# Side-chain replacements in a nanobody against UPF0102 protein HPY66_0231

Target, UPF0102 protein HPY66_0231 from Bacillota: MASKKEIGDIGERAARSYIEGIGYNILDVNYRSKYGEIDIVAYDGTTLAFIEVKSRRSTRYGTPGEAVDWNKQKRMIKTAMAYLSQNRTFYSQLRFDVVEVIIKEKEIKQVRLIKDAFQSVGRF

Starting nanobody (both chains are numbered sequentially): EVQLVESGGGLVQAGGSLRLSCAASGFTSSNYRRTWYRQAPGKEREWVAAINSDGSTKYADSVKGRFTISRDNSKNTVYLQMNSLKPEDTAVYYCNVLLPISPREDIAYWGQGTQVTVSS

The predicted pose of the binder on its target:
Amino acid sequence: MASKKEIGDIGERAARSYIEGIGYNILDVNYRSKYGEIDIVAYDGTTLAFIEVKSRRSTRYGTPGEAVDWNKQKRMIKTAMAYLSQNRTFYSQLRFDVVEVIIKEKEIKQVRLIKDAFQSVGRF
Amino acid sequence: EVQLVESGGGLVQAGGSLRLSCAASGFTSSNYRRTWYRQAPGKEREWVAAINSDGSTKYADSVKGRFTISRDNSKNTVYLQMNSLKPEDTAVYYCNVLLPISPREDIAYWGQGTQVTVSS
Repeated sequence: MASKKEIGDIGERAARSYIEGIGYNILDVNYRSKYGEIDIVAYDGTTLAFIEVKSRRSTRYGTPGEAVDWNKQKRMIKTAMAYLSQNRTFYSQLRFDVVEVIIKEKEIKQVRLIKDAFQSVGRF
Repeated sequence: EVQLVESGGGLVQAGGSLRLSCAASGFTSSNYRRTWYRQAPGKEREWVAAINSDGSTKYADSVKGRFTISRDNSKNTVYLQMNSLKPEDTAVYYCNVLLPISPREDIAYWGQGTQVTVSS
């Protein structure tokens, strides 16, 4: 059975390929700042999306994916601001997305995409 | 019920051709972007080709010029024509759709996959 770290690594790599297949243009992966990290930075059309990947070993009956907790949201927002200060990117809007990947036996079994999972309004 | 069924895989010699089919039910295929993915032994699943609702197409660099995605809306089916096949194209091929289940949440649906084996 895969470890929690191994499942997380598989999920992140799988999420990158998956979102490219659905039309995102990846700009950066595993971007780090002193405030935290962002798993994927990508364009969805002209929207600049900062993406959290959540990996789980399997779905227990009736349990959907978790929301990003408030402290993690704050760190992601600060890290996104750091990204923008260090990079010249053009965008029509900013968005924070979540990709939940269900992994079983090292294979992707389900992917959920939550666009605009939380907002930065009033936070920077 | 949303279902995707891939078919058309098999064993083929390098340089040969195969045509994969993905029959869809439970949704109208032409309304959504449809994507073929593949997964080789010991590797992550990777996208290969996509067709948008407007009919436009996109390909991964590794298959450009060799693979063609198309659809037949009357059969609710998406195809992947694979020409000039190479051993590195050996993989299970999956078709995919991302469908909305709520205003902000989409979920991916996959078929069971079809094996393509290219011998040298």

Every structure and ranking here is a computed prediction, not a laboratory measurement.

1. The R104N/E105S mutant ranks far worse than the starting design, which remains the parent. In the parent's CDR3, Arg104 forms a salt bridge with target Asp116, and Glu105 with target Arg112. Neutral side chains can keep neither pairing, which may explain why no reliable pose emerges.

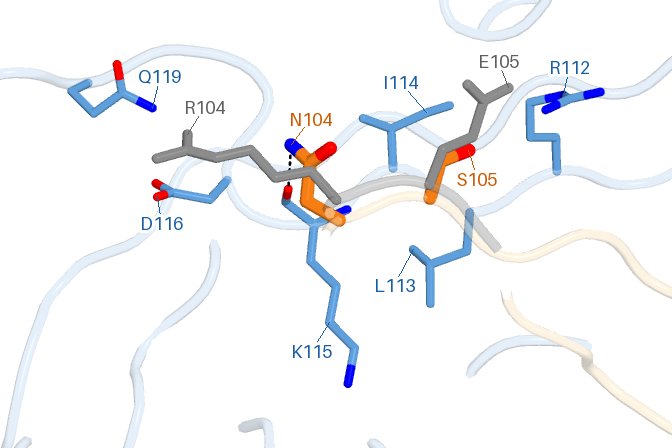
R104N/E105S near target Arg112 and Asp116, with old side chains gray, new ones orange and target residues blue. The close-ups each come from a single predicted structure, whose polar contacts are dashed; the text follows the consensus of the predictions, so the two can differ.

2. E105Q/A108V also ranks far worse, with no dependable pose. Glutamine removes the charge facing target Arg112. Valine adds bulk where Ala108 rests against target helix residue Tyr18 and pairs its backbone with target strand residue Val111. Either replacement could be responsible.

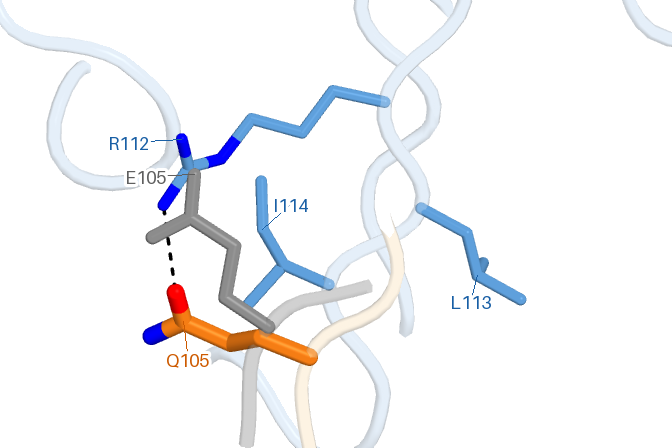
E105Q beside target Arg112, Leu113 and Ile114.

3. T57L ranks far better and becomes the parent. Neither side chain at this CDR2 position steadily touches the target, so the benefit appears indirect. Elsewhere, binder Glu44 gains a salt bridge to target Arg16, and binder Tyr109 and Trp110 pack against target Gln110 and Ile108, respectively. Binder Thr35 releases target Gly21.

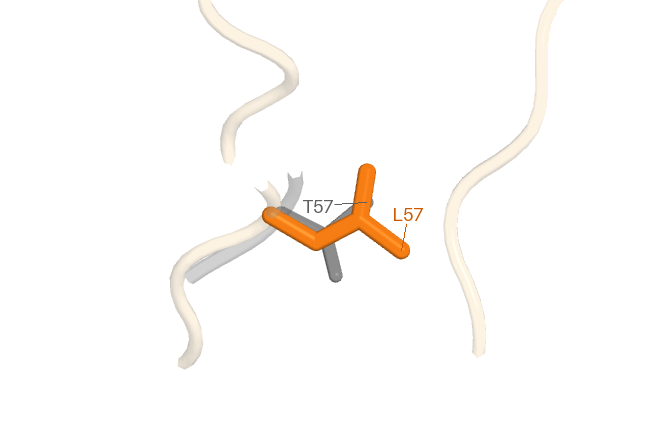
T57L, with the old binder laid onto the new pose and no target residue close enough to draw.

4. With R33M/Y109Q the design ranks far worse, and its placement becomes uncertain. Methionine cannot reproduce the hydrogen bond from CDR1 Arg33 to the backbone of target Gly21, while glutamine lacks the ring that Tyr109 lays against target Gln110.

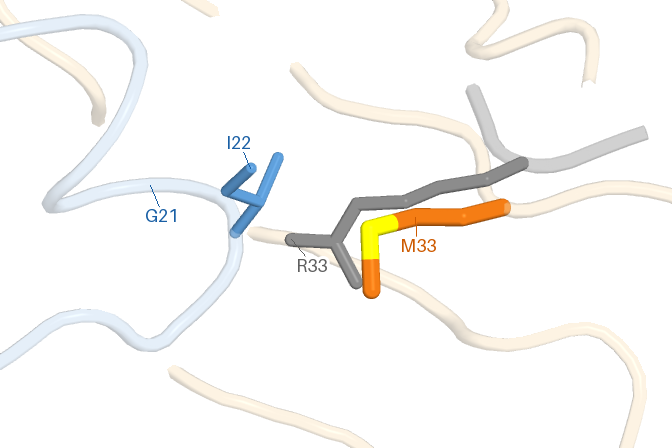
R33M near target Gly21 and Ile22.

5. R104E/I107W ranks far worse and yields no trustworthy pose. Arg104 hydrogen-bonds to the backbone of target Asp116, an acidic residue that glutamate might repel. Tryptophan may also be too large for the place Ile107 fills against target Gln110 and Arg112.

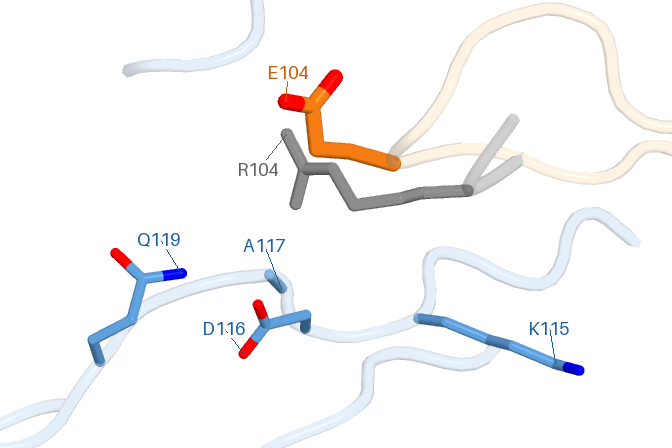
R104E near target Lys115 and Asp116.

6. The K58E/R104N mutant ranks better and is carried forward. CDR2 position 58 has no steady contact before or after. Asn104 keeps the backbone pairing with target Lys115 and trades the hydrogen bond to target Asp116 for packing and further hydrogen bonding at Lys115. Arginine is evidently dispensable here, which casts suspicion on E105S in the first mutant.

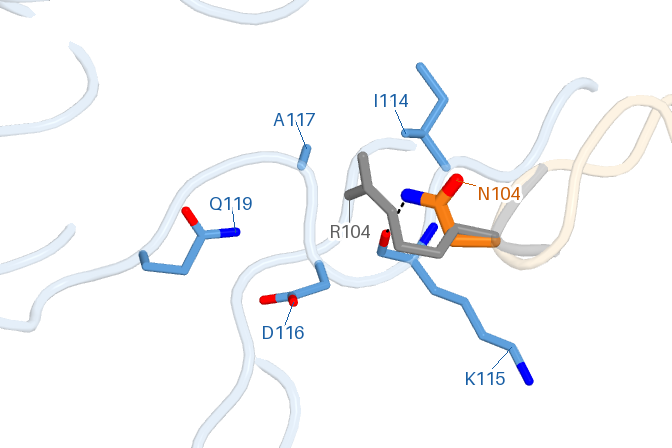
R104N near target Lys115 and Asp116.

7. I107R/A108G ranks far worse, without a convincing pose. Arginine brings positive charge to where Ile107 packs against target Arg112. Glycine removes the methyl group touching target Tyr18 and may loosen the backbone that pairs with target Val111.

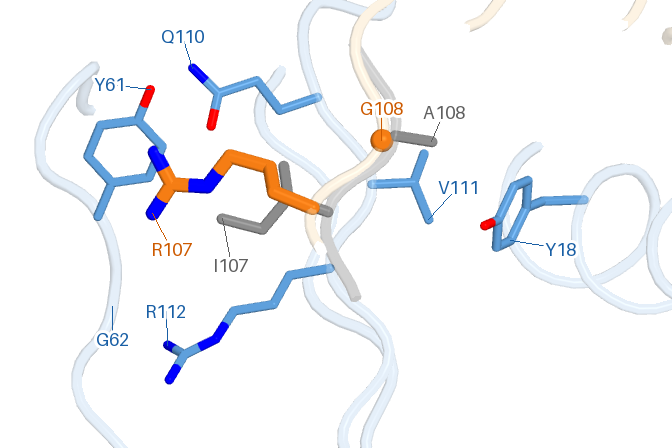
I107R/A108G laid onto the earlier design's pose, near target Tyr18, Val111 and Arg112.

8. L98D/I101Q, both in CDR3, ranks better and gives the next parent. Leu98 only grazes target Tyr18 and Ile22, whereas Asp98 packs against Tyr18 and hydrogen-bonds to it, a natural pairing of carboxylate and hydroxyl. Position 101 makes no steady contact either way. The new bond is a plausible cause, although neither replacement is tested alone.

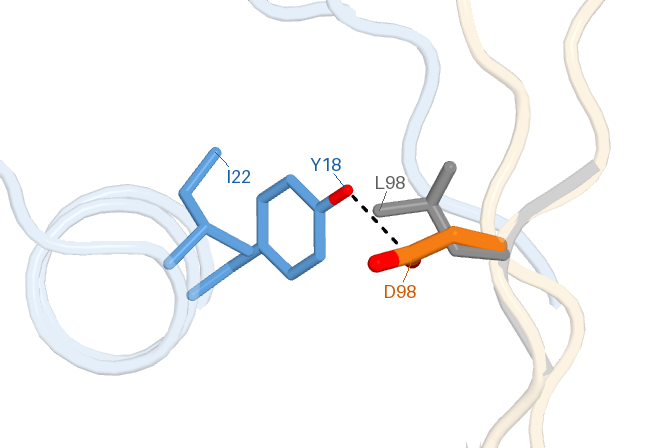
L98D beside target Tyr18 and Ile22.

9. D106E/A108I ranks worse. Both positions keep their backbone bonds, to target Leu113 and Val111 respectively, and Ile108 of the binder adds packing on Val111. However, binder Trp110 loses its contact with Val111, and binder Tyr37 its contact with target Gly21. The larger side chain at 108 may displace these neighbors.

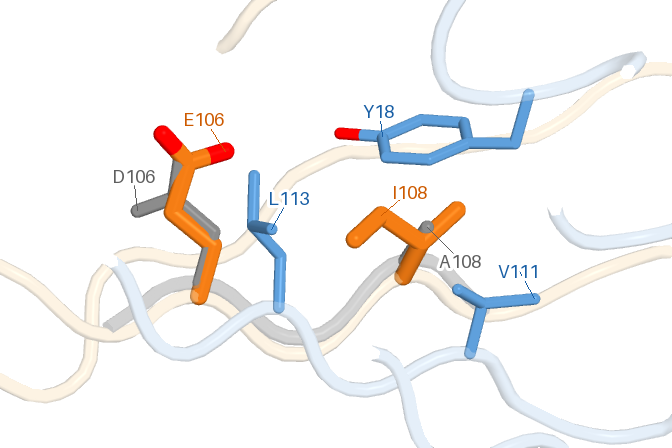
D106E/A108I near target Tyr18, Val111 and Leu113.

10. D98S/D106E ranks about level with the parent, which is retained. Ser98 preserves the hydrogen bond to target Tyr18 but loses the packing, while Glu106 reaches that tyrosine and supplies both. Since glutamate is tolerated here, A108I looks the likelier liability in the previous mutant.

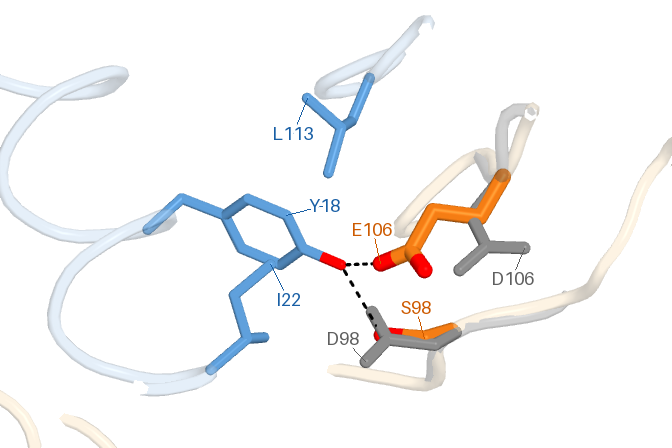
D98S/D106E near target Tyr18, Ile22 and Leu113.

11. For N104H/Y109G the ranking is far worse, and no pose is credible. Histidine alters the side chain lying against target Lys115. Glycine removes the ring packed on target Gln110 and adds flexibility, arguably the more disruptive change.

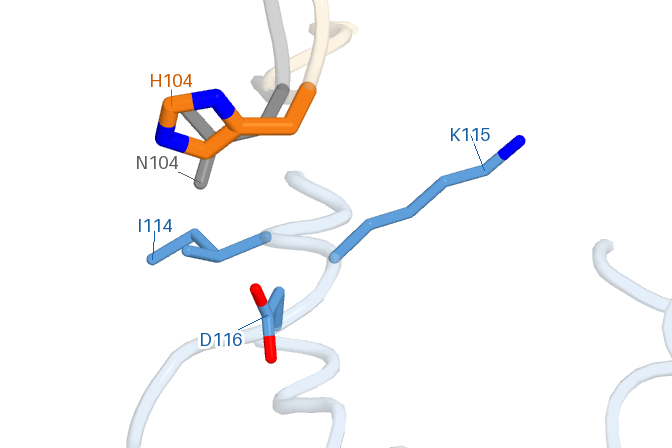
N104H near target Ile114, Lys115 and Asp116.

12. N104S/D106I leaves the ranking essentially unchanged and is not adopted. Ser104 gives up asparagine's extra hydrogen bond to target Lys115 but retains the packing and backbone pairing. Ile106 still pairs with target Leu113. These main-chain bonds seem to tolerate quite different side chains, although binder Ile107 loses touch with target Gln110.

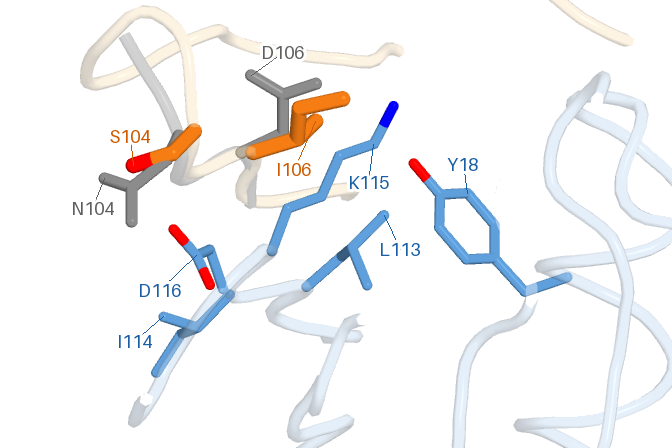
N104S/D106I near target Leu113 and Lys115.

13. T28D/D106I likewise ranks about the same, so the parent stays. CDR1 position 28 has no steady contact as either residue. Ile106 again holds the backbone bond to target Leu113, suggesting that aspartate's charge is unnecessary.

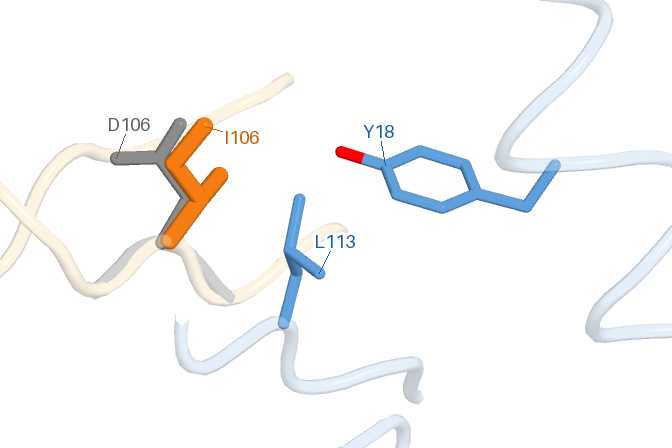
D106I near target Tyr18 and Leu113.

14. The A108D/Y109E mutant ranks far worse and cannot be placed reliably. Carboxylates replace the methyl group against target Tyr18 and the ring against target Gln110. Taking charged groups out of water to fill such packing sites is probably costly.

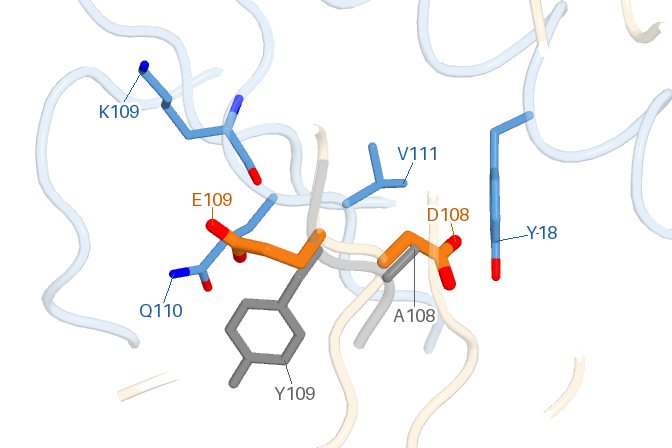
A108D/Y109E laid onto the earlier design's pose, near target Tyr18, Gln110 and Val111.

15. N104F/E105V ranks worse. Phe104 retains packing and backbone pairing with target Lys115, though not the extra hydrogen bond. Val105 touches target Ile114 instead of forming the salt bridge to target Arg112. Hydrophobic contact appears a poor substitute for that charge pair.

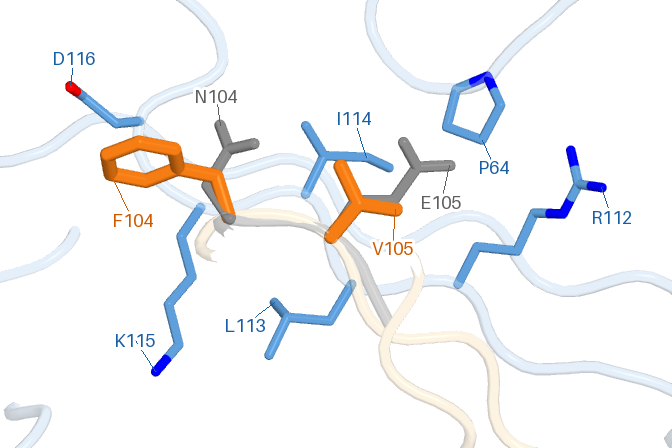
N104F/E105V near target Arg112, Ile114 and Lys115.

16. D98I/I107F also ranks worse. Ile98 packs on target Tyr18 but cannot hydrogen-bond to it, and binder Tyr37 loses contact with that ring. Phe107 keeps isoleucine's contacts with target Tyr61 and Arg112 but misses target Gln110. Losses at either site could account for the decline.

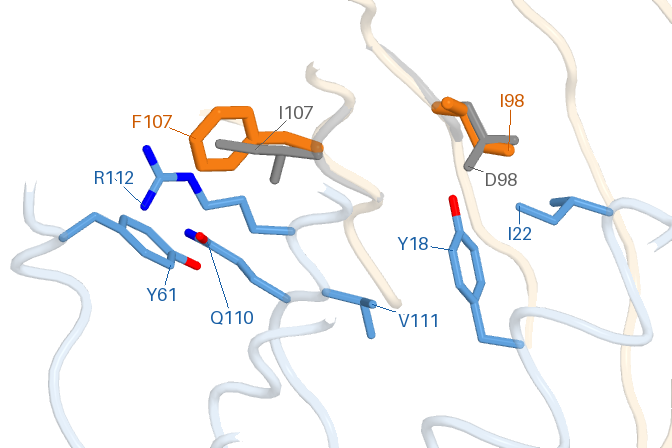
D98I/I107F near target Tyr18, Tyr61, Gln110 and Arg112.

17. With E105M/A108L the mutant ranks far worse, and no secure pose is found. Methionine cannot form the salt bridge to target Arg112, and leucine may crowd the space Ala108 occupies beside target Tyr18.

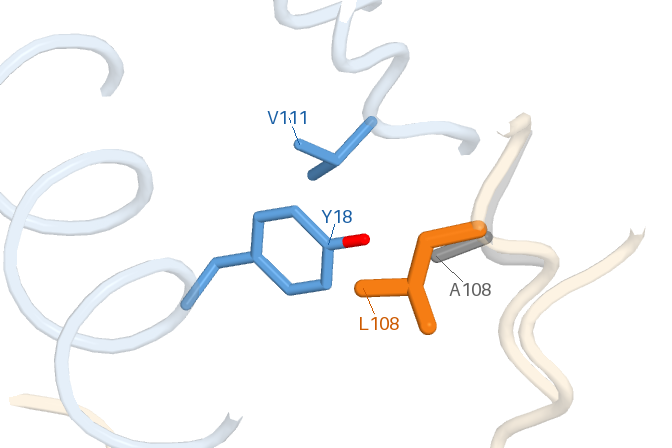
A108L beside target Tyr18 and Val111.

18. D106Y/A108L ranks far worse, although its backbone bonds to target Leu113 and Val111 survive. Like isoleucine earlier, Leu108 adds packing on Val111, while binder Trp110 loses that contact and binder Tyr37 shifts from target Gly21 toward Ser17. Binder Asp98 also stops packing on target Tyr18. Crowding at 108 is a reasonable inference, but Tyr106 may contribute.

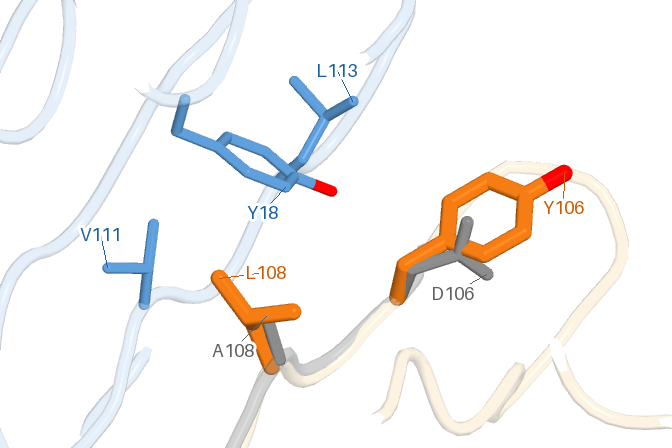
D106Y/A108L near target Tyr18, Val111 and Leu113.

The best design is mutant 8, which carries T57L/K58E/L98D/I101Q/R104N. It ranks far better than the start, and its interface is predicted with confidence.

Final sequence: EVQLVESGGGLVQAGGSLRLSCAASGFTSSNYRRTWYRQAPGKEREWVAAINSDGSLEYADSVKGRFTISRDNSKNTVYLQMNSLKPEDTAVYYCNVDLPQSPNEDIAYWGQGTQVTVSS

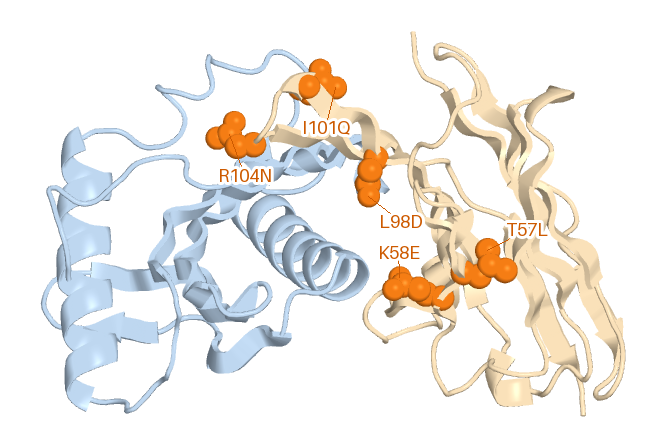
The final complex, with the target pale blue, the binder pale orange and side chains that differ from the start as orange spheres.

The predictions favor a binder that lies along the target's strand while gripping the helix around Tyr18. Binder positions 104, 106, 108 and 110 pair their backbones with target Lys115, Leu113, Val111 and Lys109, respectively. Position 104 accepts asparagine or serine, and 106 accepts aspartate, glutamate or isoleucine. The preferred binder side chains nearby are Glu105 opposite target Arg112, the branched Ile107 against target Tyr61, Gln110 and Arg112, the small Ala108 against target Tyr18, and the aromatic Tyr109 against target Gln110.

At the helix, the models favor a hydrogen-bonding side chain at binder position 98, aspartate or serine, facing target Tyr18. Binder Arg33, Tyr37 and Trp47 meet target Gly21, and binder Glu44 pairs with target Arg16. Leu57 in the binder gives the largest predicted gain without any steady contact of its own.

The changes to avoid are removing the charge at binder position 105, putting an aromatic ring or arginine at 107, replacing Ala108 and losing the ring at 109. Every mutant containing one of these ranks worse, though each also carries a second replacement, so the individual costs remain inferred.